User: The target is a DUF1573 domain-containing protein from Bacteroides.

Target sequence: MQNTKTSDICFTDTLHNFGTIPLSQPIDSFDFKFTNCGQKKLVILGVEVSCRCTKVYYSHAPIEPDKESFIRVIYDARGHQPEYFNKSIKVISNAKKDIVTLKISGNLQ

Starting nanobody, numbered sequentially: DVQLQASGGGSVQAGGSLRLSCVASQNIFSGFSLGWYRQVPGSQRERVALIVGSKIRYAGSVEGRFTISRDNAKNSIYLQMNNLKPEDSAVYYCRASSGTEYWGQGTQVTVSS

Folding the sequences together gives this model.
Amino acid sequence: MQNTKTSDICFTDTLHNFGTIPLSQPIDSFDFKFTNCGQKKLVILGVEVSCRCTKVYYSHAPIEPDKESFIRVIYDARGHQPEYFNKSIKVISNAKKDIVTLKISGNLQ
Amino acid sequence: DVQLQASGGGSVQAGGSLRLSCVASQNIFSGFSLGWYRQVPGSQRERVALIVGSKIRYAGSVEGRFTISRDNAKNSIYLQMNNLKPEDSAVYYCRASSGTEYWGQGTQVTVSS
């Protein structure tokens, strides 16, 4: 038997470039879509962010095989100086590969 | 709505090959999980192959024999089926999902021994 039944997490994209975000409206968001590409229920257990400027939302409910969900990432740079940014979000789950790193980037000006 | 048109099924002797095609009415490359599923009467539809982003997953029973692929310019996904076996006989359905599921109408594959 080569097949151990597990959940598995497959993101359509793990990198997102916001491009230029104006200082006048320094808030933007992106949904990192994923599929449970495994055989058992997938549960997102938590996230770790590299910056307080990054807020993350996700469903806490189990995701059935073949069903989709997303990790919503909000970059909120109110009060920040102009900067090029690159921030990481670690997504922790019960999947076989238990940690997936997502990244957002852009230029705040 | 996305509409999917499946084709390429037919009858073939065991050991033979078939190539299934599925054409979408609109862009299916960004944000979609794309796959092929199969169903025999009286059974649940089972996943055969799946593309999500750069990741590809196969059912164990077809790994090494089947290849899923896509052609972004033609809004199409394909299933190349080699070394076919009688147990591969089923109606094959393509699927595209972005939270909402879209299914093709199915194409019959029959493998004779």

All structures here are predicted, and each verdict on binding comes from scoring those models rather than from measurement.

What does S54->T + G99->Y do to the nanobody?

Expert: Predicted binding is greatly improved. In CDR3, G99 only grazes target E68, whereas Y99 packs against target K33, E68 and F70 and hydrogen-bonds to E68 through the backbone. Position 54 in CDR2 makes no steady contact either way. Nearby, binder G31 and S98 gain hydrogen bonds to target K33, although binder S33 and R95 lose their links to E68 and binder V52 leaves target T12. The ring covering these strand residues is the likely benefit, but the changes are not separated. This mutant becomes the parent sequence.

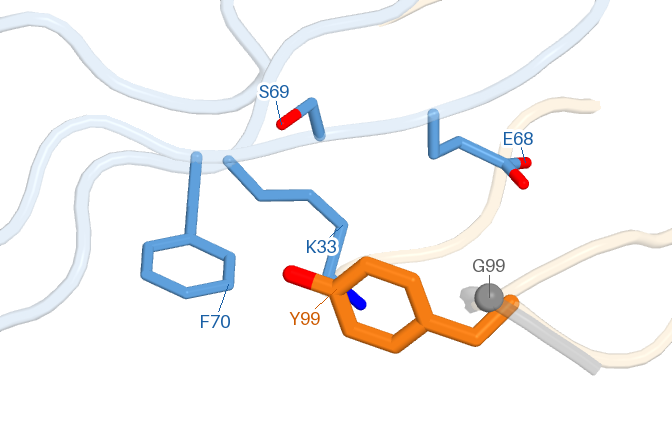
G99->Y beside target K33, E68, S69 and F70, with the old side chain gray, the new one orange and target residues blue. Here and below, any dashes link polar atoms that lie close in one sampled model; the text follows the consensus of the predictions, so the two can differ.

User: What about L50->K + K55->R?

Expert: The pair is predicted to be severely damaging, and no reliable binding pose emerges. In the parent's CDR2, L50 rests on target C37 and K55 on target C10. Putting a charge where leucine meets a nonpolar cysteine is plausibly costly, though R55 may contribute.

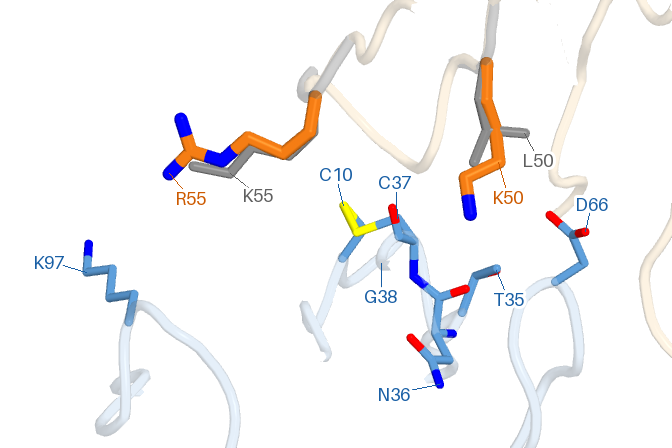
L50->K + K55->R overlaid on the parent's pose, near target C10, T35, C37 and D66.

User: And S98->R?

Expert: Predicted binding drops sharply, leaving the pose uncertain. Binder S98 in CDR3 hydrogen-bonds to target K33, and arginine would bring a positive charge close to that lysine, so repulsion is a reasonable explanation.

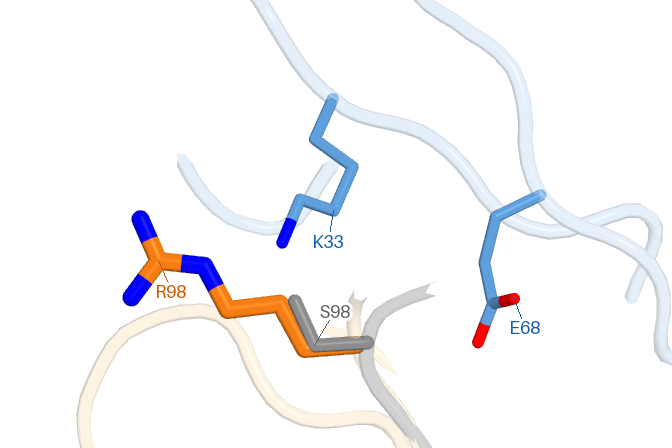
S98->R overlaid on the parent's pose, beside target K33 and E68.

User: How does G31->D + Y99->H fare?

Expert: It is far inferior by the score. In CDR1, D31 forms a salt bridge with target K33, where glycine made a backbone hydrogen bond. However, H99 keeps no steady hold on the target. The new charge pair apparently cannot make up for the lost tyrosine packing, and it may carry a cost of its own.

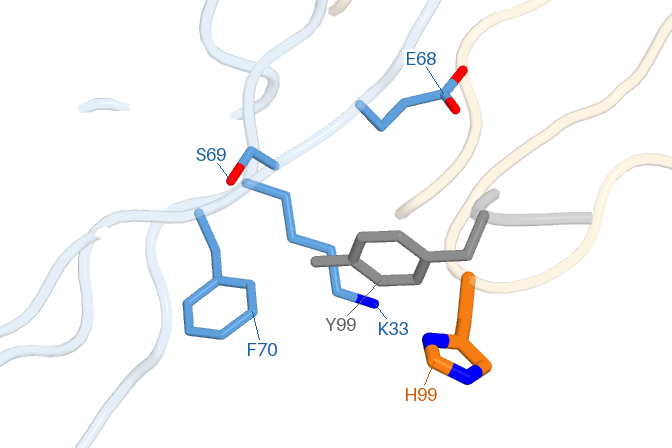
Y99->H beside target K33, E68, S69 and F70.

User: What happens with L50->T?

Expert: This is predicted to impair binding severely, and the nanobody finds no dependable placement. Threonine is shorter and more polar than leucine, so it probably covers target C37 poorly. Together with the lysine mutant, this suggests that position 50 needs a nonpolar side chain with enough reach.

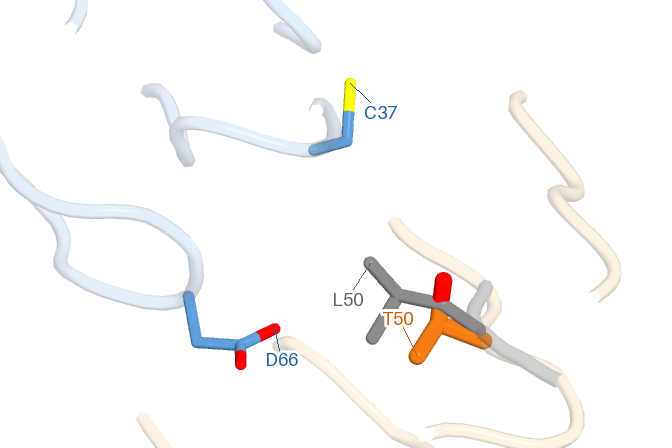
L50->T overlaid on the parent's pose, near target C37 and D66.

User: What does Y99->K do?

Expert: Predicted binding is reduced. K99 makes no steady contact, and the hydrogen bonds from binder G31 and S98 to target K33 disappear, although binder R95 regains its salt bridge with target E68. A flexible, charged chain seems a poor substitute for a ring that also supports its neighbors' contacts.

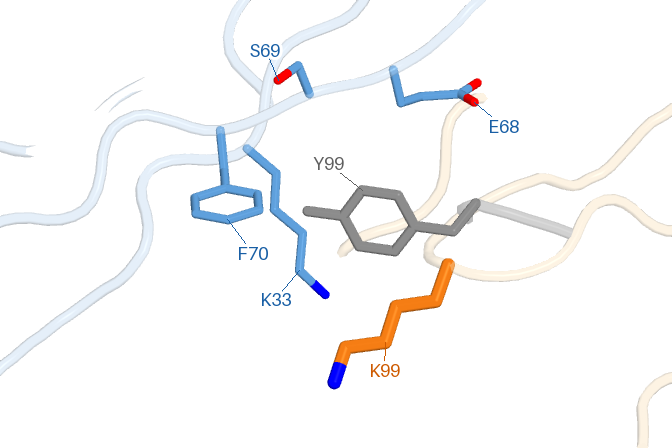
Y99->K beside target K33, E68, S69 and F70.

User: How about G31->S + S97->G + Y99->S?

Expert: The mutant scores far below the parent, with no trustworthy pose. It removes both the tyrosine ring and the hydroxyl of CDR3's S97, which hydrogen-bonds to target E68. It also alters the glycine whose backbone bonds to target K33. Any of these could matter.

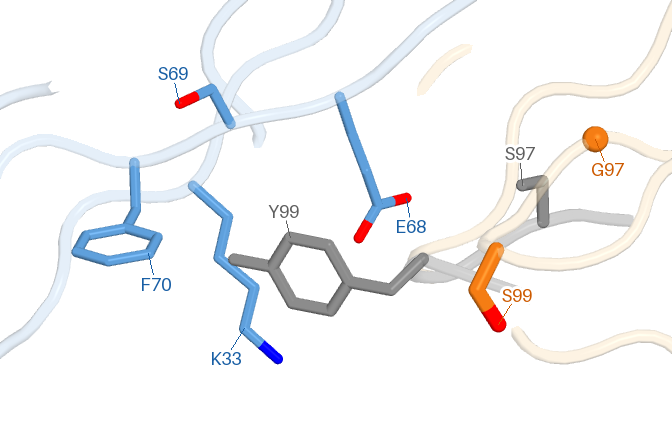
Y99->S + S97->G beside target K33, E68, S69 and F70.

User: What is the effect of S98->W?

Expert: It is predicted to be advantageous. W98 replaces serine's hydrogen bond to target K33 with packing against that lysine, while binder S33 in CDR1 gains hydrogen bonds to target K33, T35 and E68. Since tryptophan helps where arginine hurts, the position seems to have room for bulk but to disfavor positive charge. The parent sequence now includes W98.

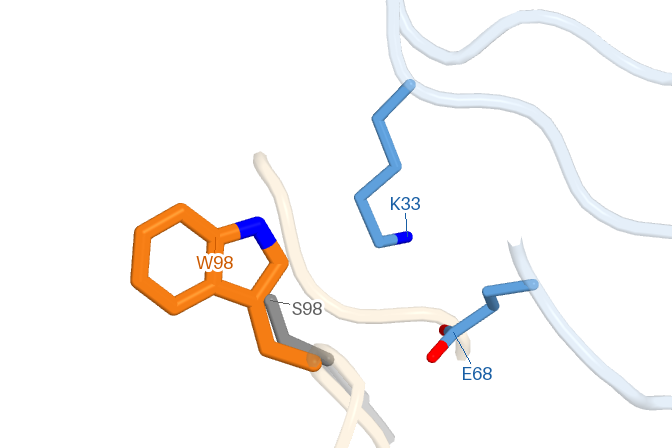
S98->W beside target K33 and E68.

User: What about V52->I + R95->G + Y99->K?

Expert: Predicted binding is greatly reduced, and the pose becomes unreliable. In the parent, CDR2's V52 packs against target C10 and T35, and CDR3's R95 hydrogen-bonds to the backbone of target D66. Y99->K is already unfavorable alone. Losing the arginine or crowding position 52 may add to the harm.

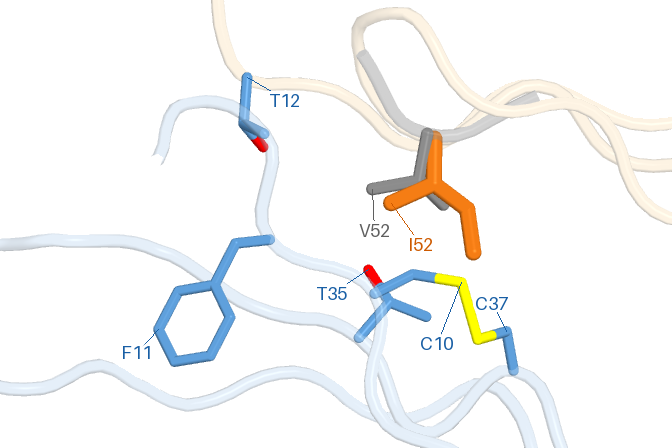
V52->I overlaid on the parent's pose, near target C10, F11, T12, T35 and C37.

User: And S97->R + Y99->W + E101->Y?

Expert: These changes are predicted to be highly damaging, with no convincing complex. They remove S97's hydroxyl from target E68, enlarge the ring at 99 and eliminate the salt bridge from binder E101 to target K67. With so much of CDR3 altered, this says little about tryptophan at 99 by itself.

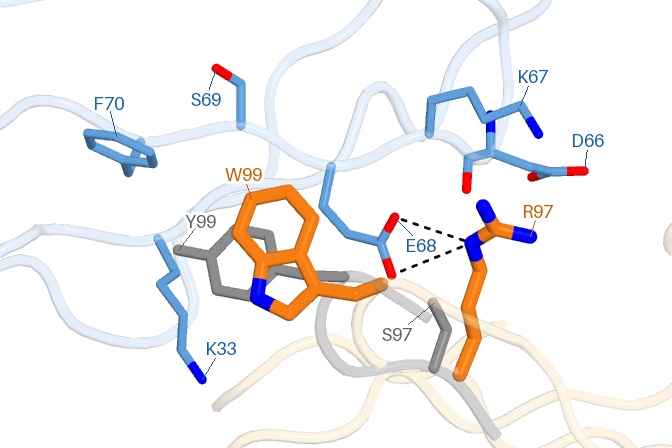
Y99->W + S97->R near target K33, D66, K67, E68 and F70.

User: How does F32->M + R95->I + W98->R compare?

Expert: By the score it is much inferior, and no pose is well supported. CDR1's F32 only brushes target K33. Isoleucine cannot supply R95's side-chain hydrogen bond to the backbone of target D66, and R98 again puts a positive charge near K33. The individual costs remain unresolved.

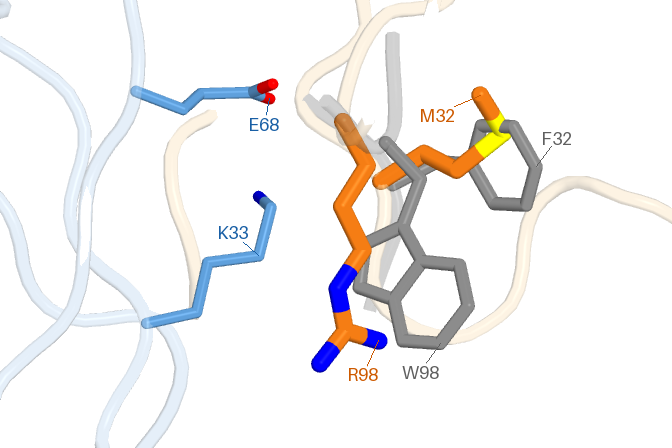
W98->R + F32->M overlaid on the parent's pose, beside target K33 and E68.

User: What does L50->V + S97->K do?

Expert: Predicted binding falls steeply, without a settled pose. Valine is nonpolar but may be too short to cover target C37. Lysine could in principle pair with target E68, yet it may be too long for the space serine occupies. Either change could be responsible.

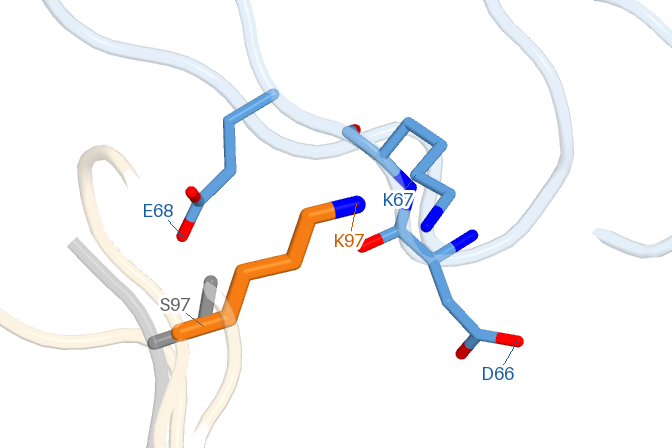
S97->K overlaid on the parent's pose, beside target D66, K67 and E68.

User: What about R57->L?

Expert: It is predicted to impair binding heavily, leaving no credible pose. R57 in CDR2 forms a salt bridge with D8 in a target loop, which leucine cannot do. As this is the only change, that charge pair is probably an important anchor.

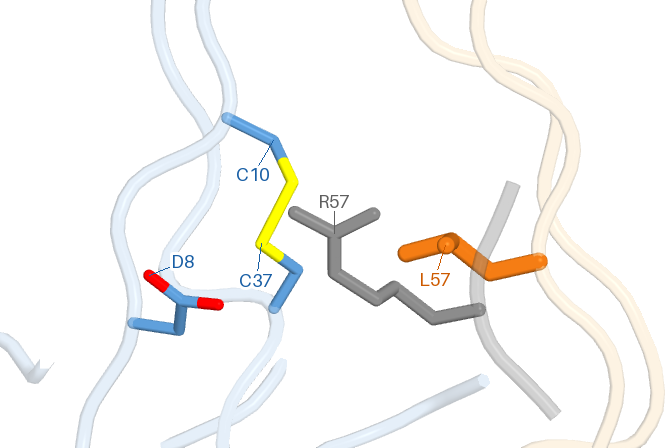
R57->L beside target D8, C10 and C37.

User: How does S30->H + F32->W + S97->G fare?

Expert: Predicted binding is much reduced. In CDR1, S30 only skims target T12, while H30 packs against it and hydrogen-bonds to target D13. But W32 has no steady contact, and G97 loses the hydrogen bond to target E68. Binder G31, S33 and Y99 also lose contacts with target K33, as binder R95 and W98 engage E68. That rearrangement may outweigh what histidine adds.

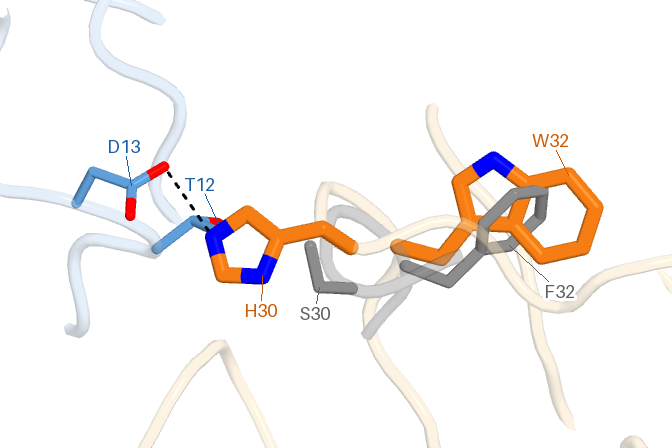
S30->H + F32->W near target T12 and D13.

User: And F29->T + S30->H + K55->N?

Expert: This mutant is superior by the score. H30 packs against target T12 and hydrogen-bonds to its backbone and to target D13. N55 keeps lysine's packing on target C10 and adds a hydrogen bond to the backbone of target F11. Position 29 in CDR1 has no steady contact before or after. The new bonds plausibly secure this stretch of the target, though no single change can take the credit. All three enter the parent sequence.

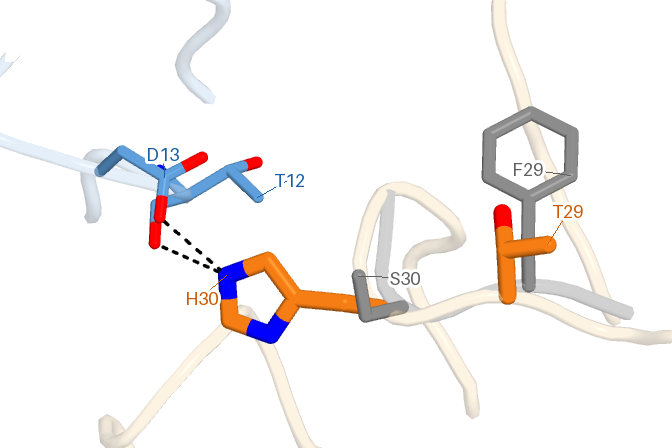
S30->H + F29->T near target T12 and D13.

User: What happens with Y99->G?

Expert: Predicted binding is reduced. Glycine retains the backbone hydrogen bond to target E68 but loses the packing against target K33, E68, S69 and F70. This points to the tyrosine side chain itself as valuable.

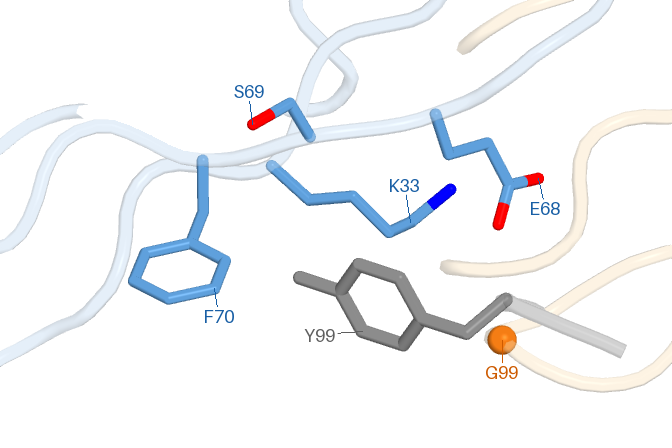
Y99->G beside target K33, E68, S69 and F70.

User: What about H30->S + G31->D + S97->T?

Expert: The combination is predicted to be very damaging, and its placement is uncertain. It removes the histidine that engages target T12 and D13 and replaces the glycine bonded to target K33. Threonine keeps a hydroxyl for target E68, but its extra methyl group might fit poorly. The effects cannot be separated.

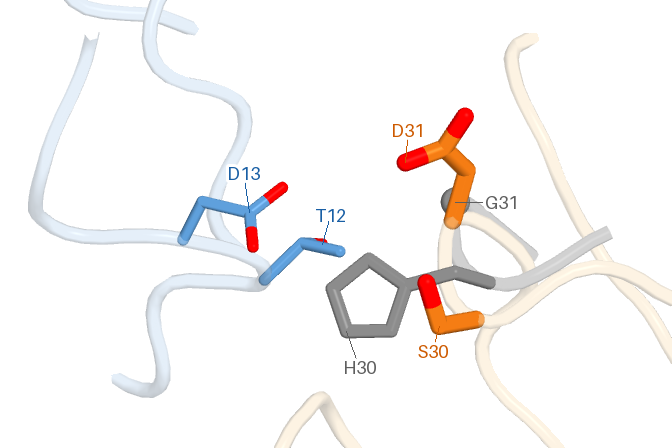
G31->D + H30->S near target T12 and D13.

User: And H30->S + Y99->G?

Expert: Predicted binding is greatly reduced. S30 hardly reaches target T12, G99 keeps only its backbone bond to target E68, and binder S33 loses its hydrogen bond to target K33. The drop is larger than with Y99->G alone, suggesting that H30 makes its own contribution.

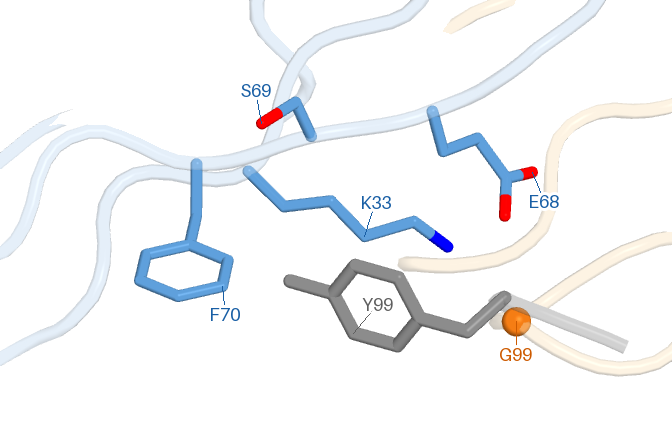
Y99->G beside target K33, E68, S69 and F70.

User: Which design is best overall?

Expert: The one carrying F29->T + S30->H + S54->T + K55->N + S98->W + G99->Y. Its predicted binding is far better than the starting nanobody's, and its interface is modelled with confidence.

Final sequence: DVQLQASGGGSVQAGGSLRLSCVASQNITHGFSLGWYRQVPGSQRERVALIVGTNIRYAGSVEGRFTISRDNAKNSIYLQMNNLKPEDSAVYYCRASWYTEYWGQGTQVTVSS

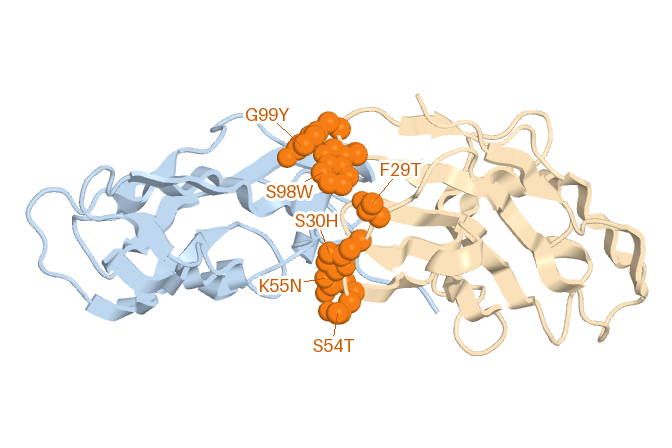
The final complex, with the target pale blue, the binder pale orange and side chains that differ from the start as orange spheres.

User: What does this target want from a binder?

Expert: The predictions favor tyrosine at binder position 99, lying across target K33, E68, S69 and F70, with small polar S33 and S97 bonding to E68 and G31 meeting K33 through its backbone. Tryptophan is favored at 98, although it has no steady contact in the final model.

Along target C10 to D13, they favor hydrogen-bonding side chains such as binder H30 and N55. Binder L50 and V52 provide nonpolar cover for target C37 and C10, respectively, and binder R57 supplies a positive partner for target D8.

Binder R95 bonds to the backbone of target D66, and binder E101 pairs with target K67, though neither is changed alone. Framework residues Y37 and R47 also hold D66, with R47 bonding to the target backbone from N36 to G38, but their importance is untested.

The predictions disfavor shortening L50 or making it polar, removing R57's charge, placing arginine at 98, and trading Y99 for glycine or lysine. Every mutant that replaces G31 or S97 also scores much worse, though always in company with other changes.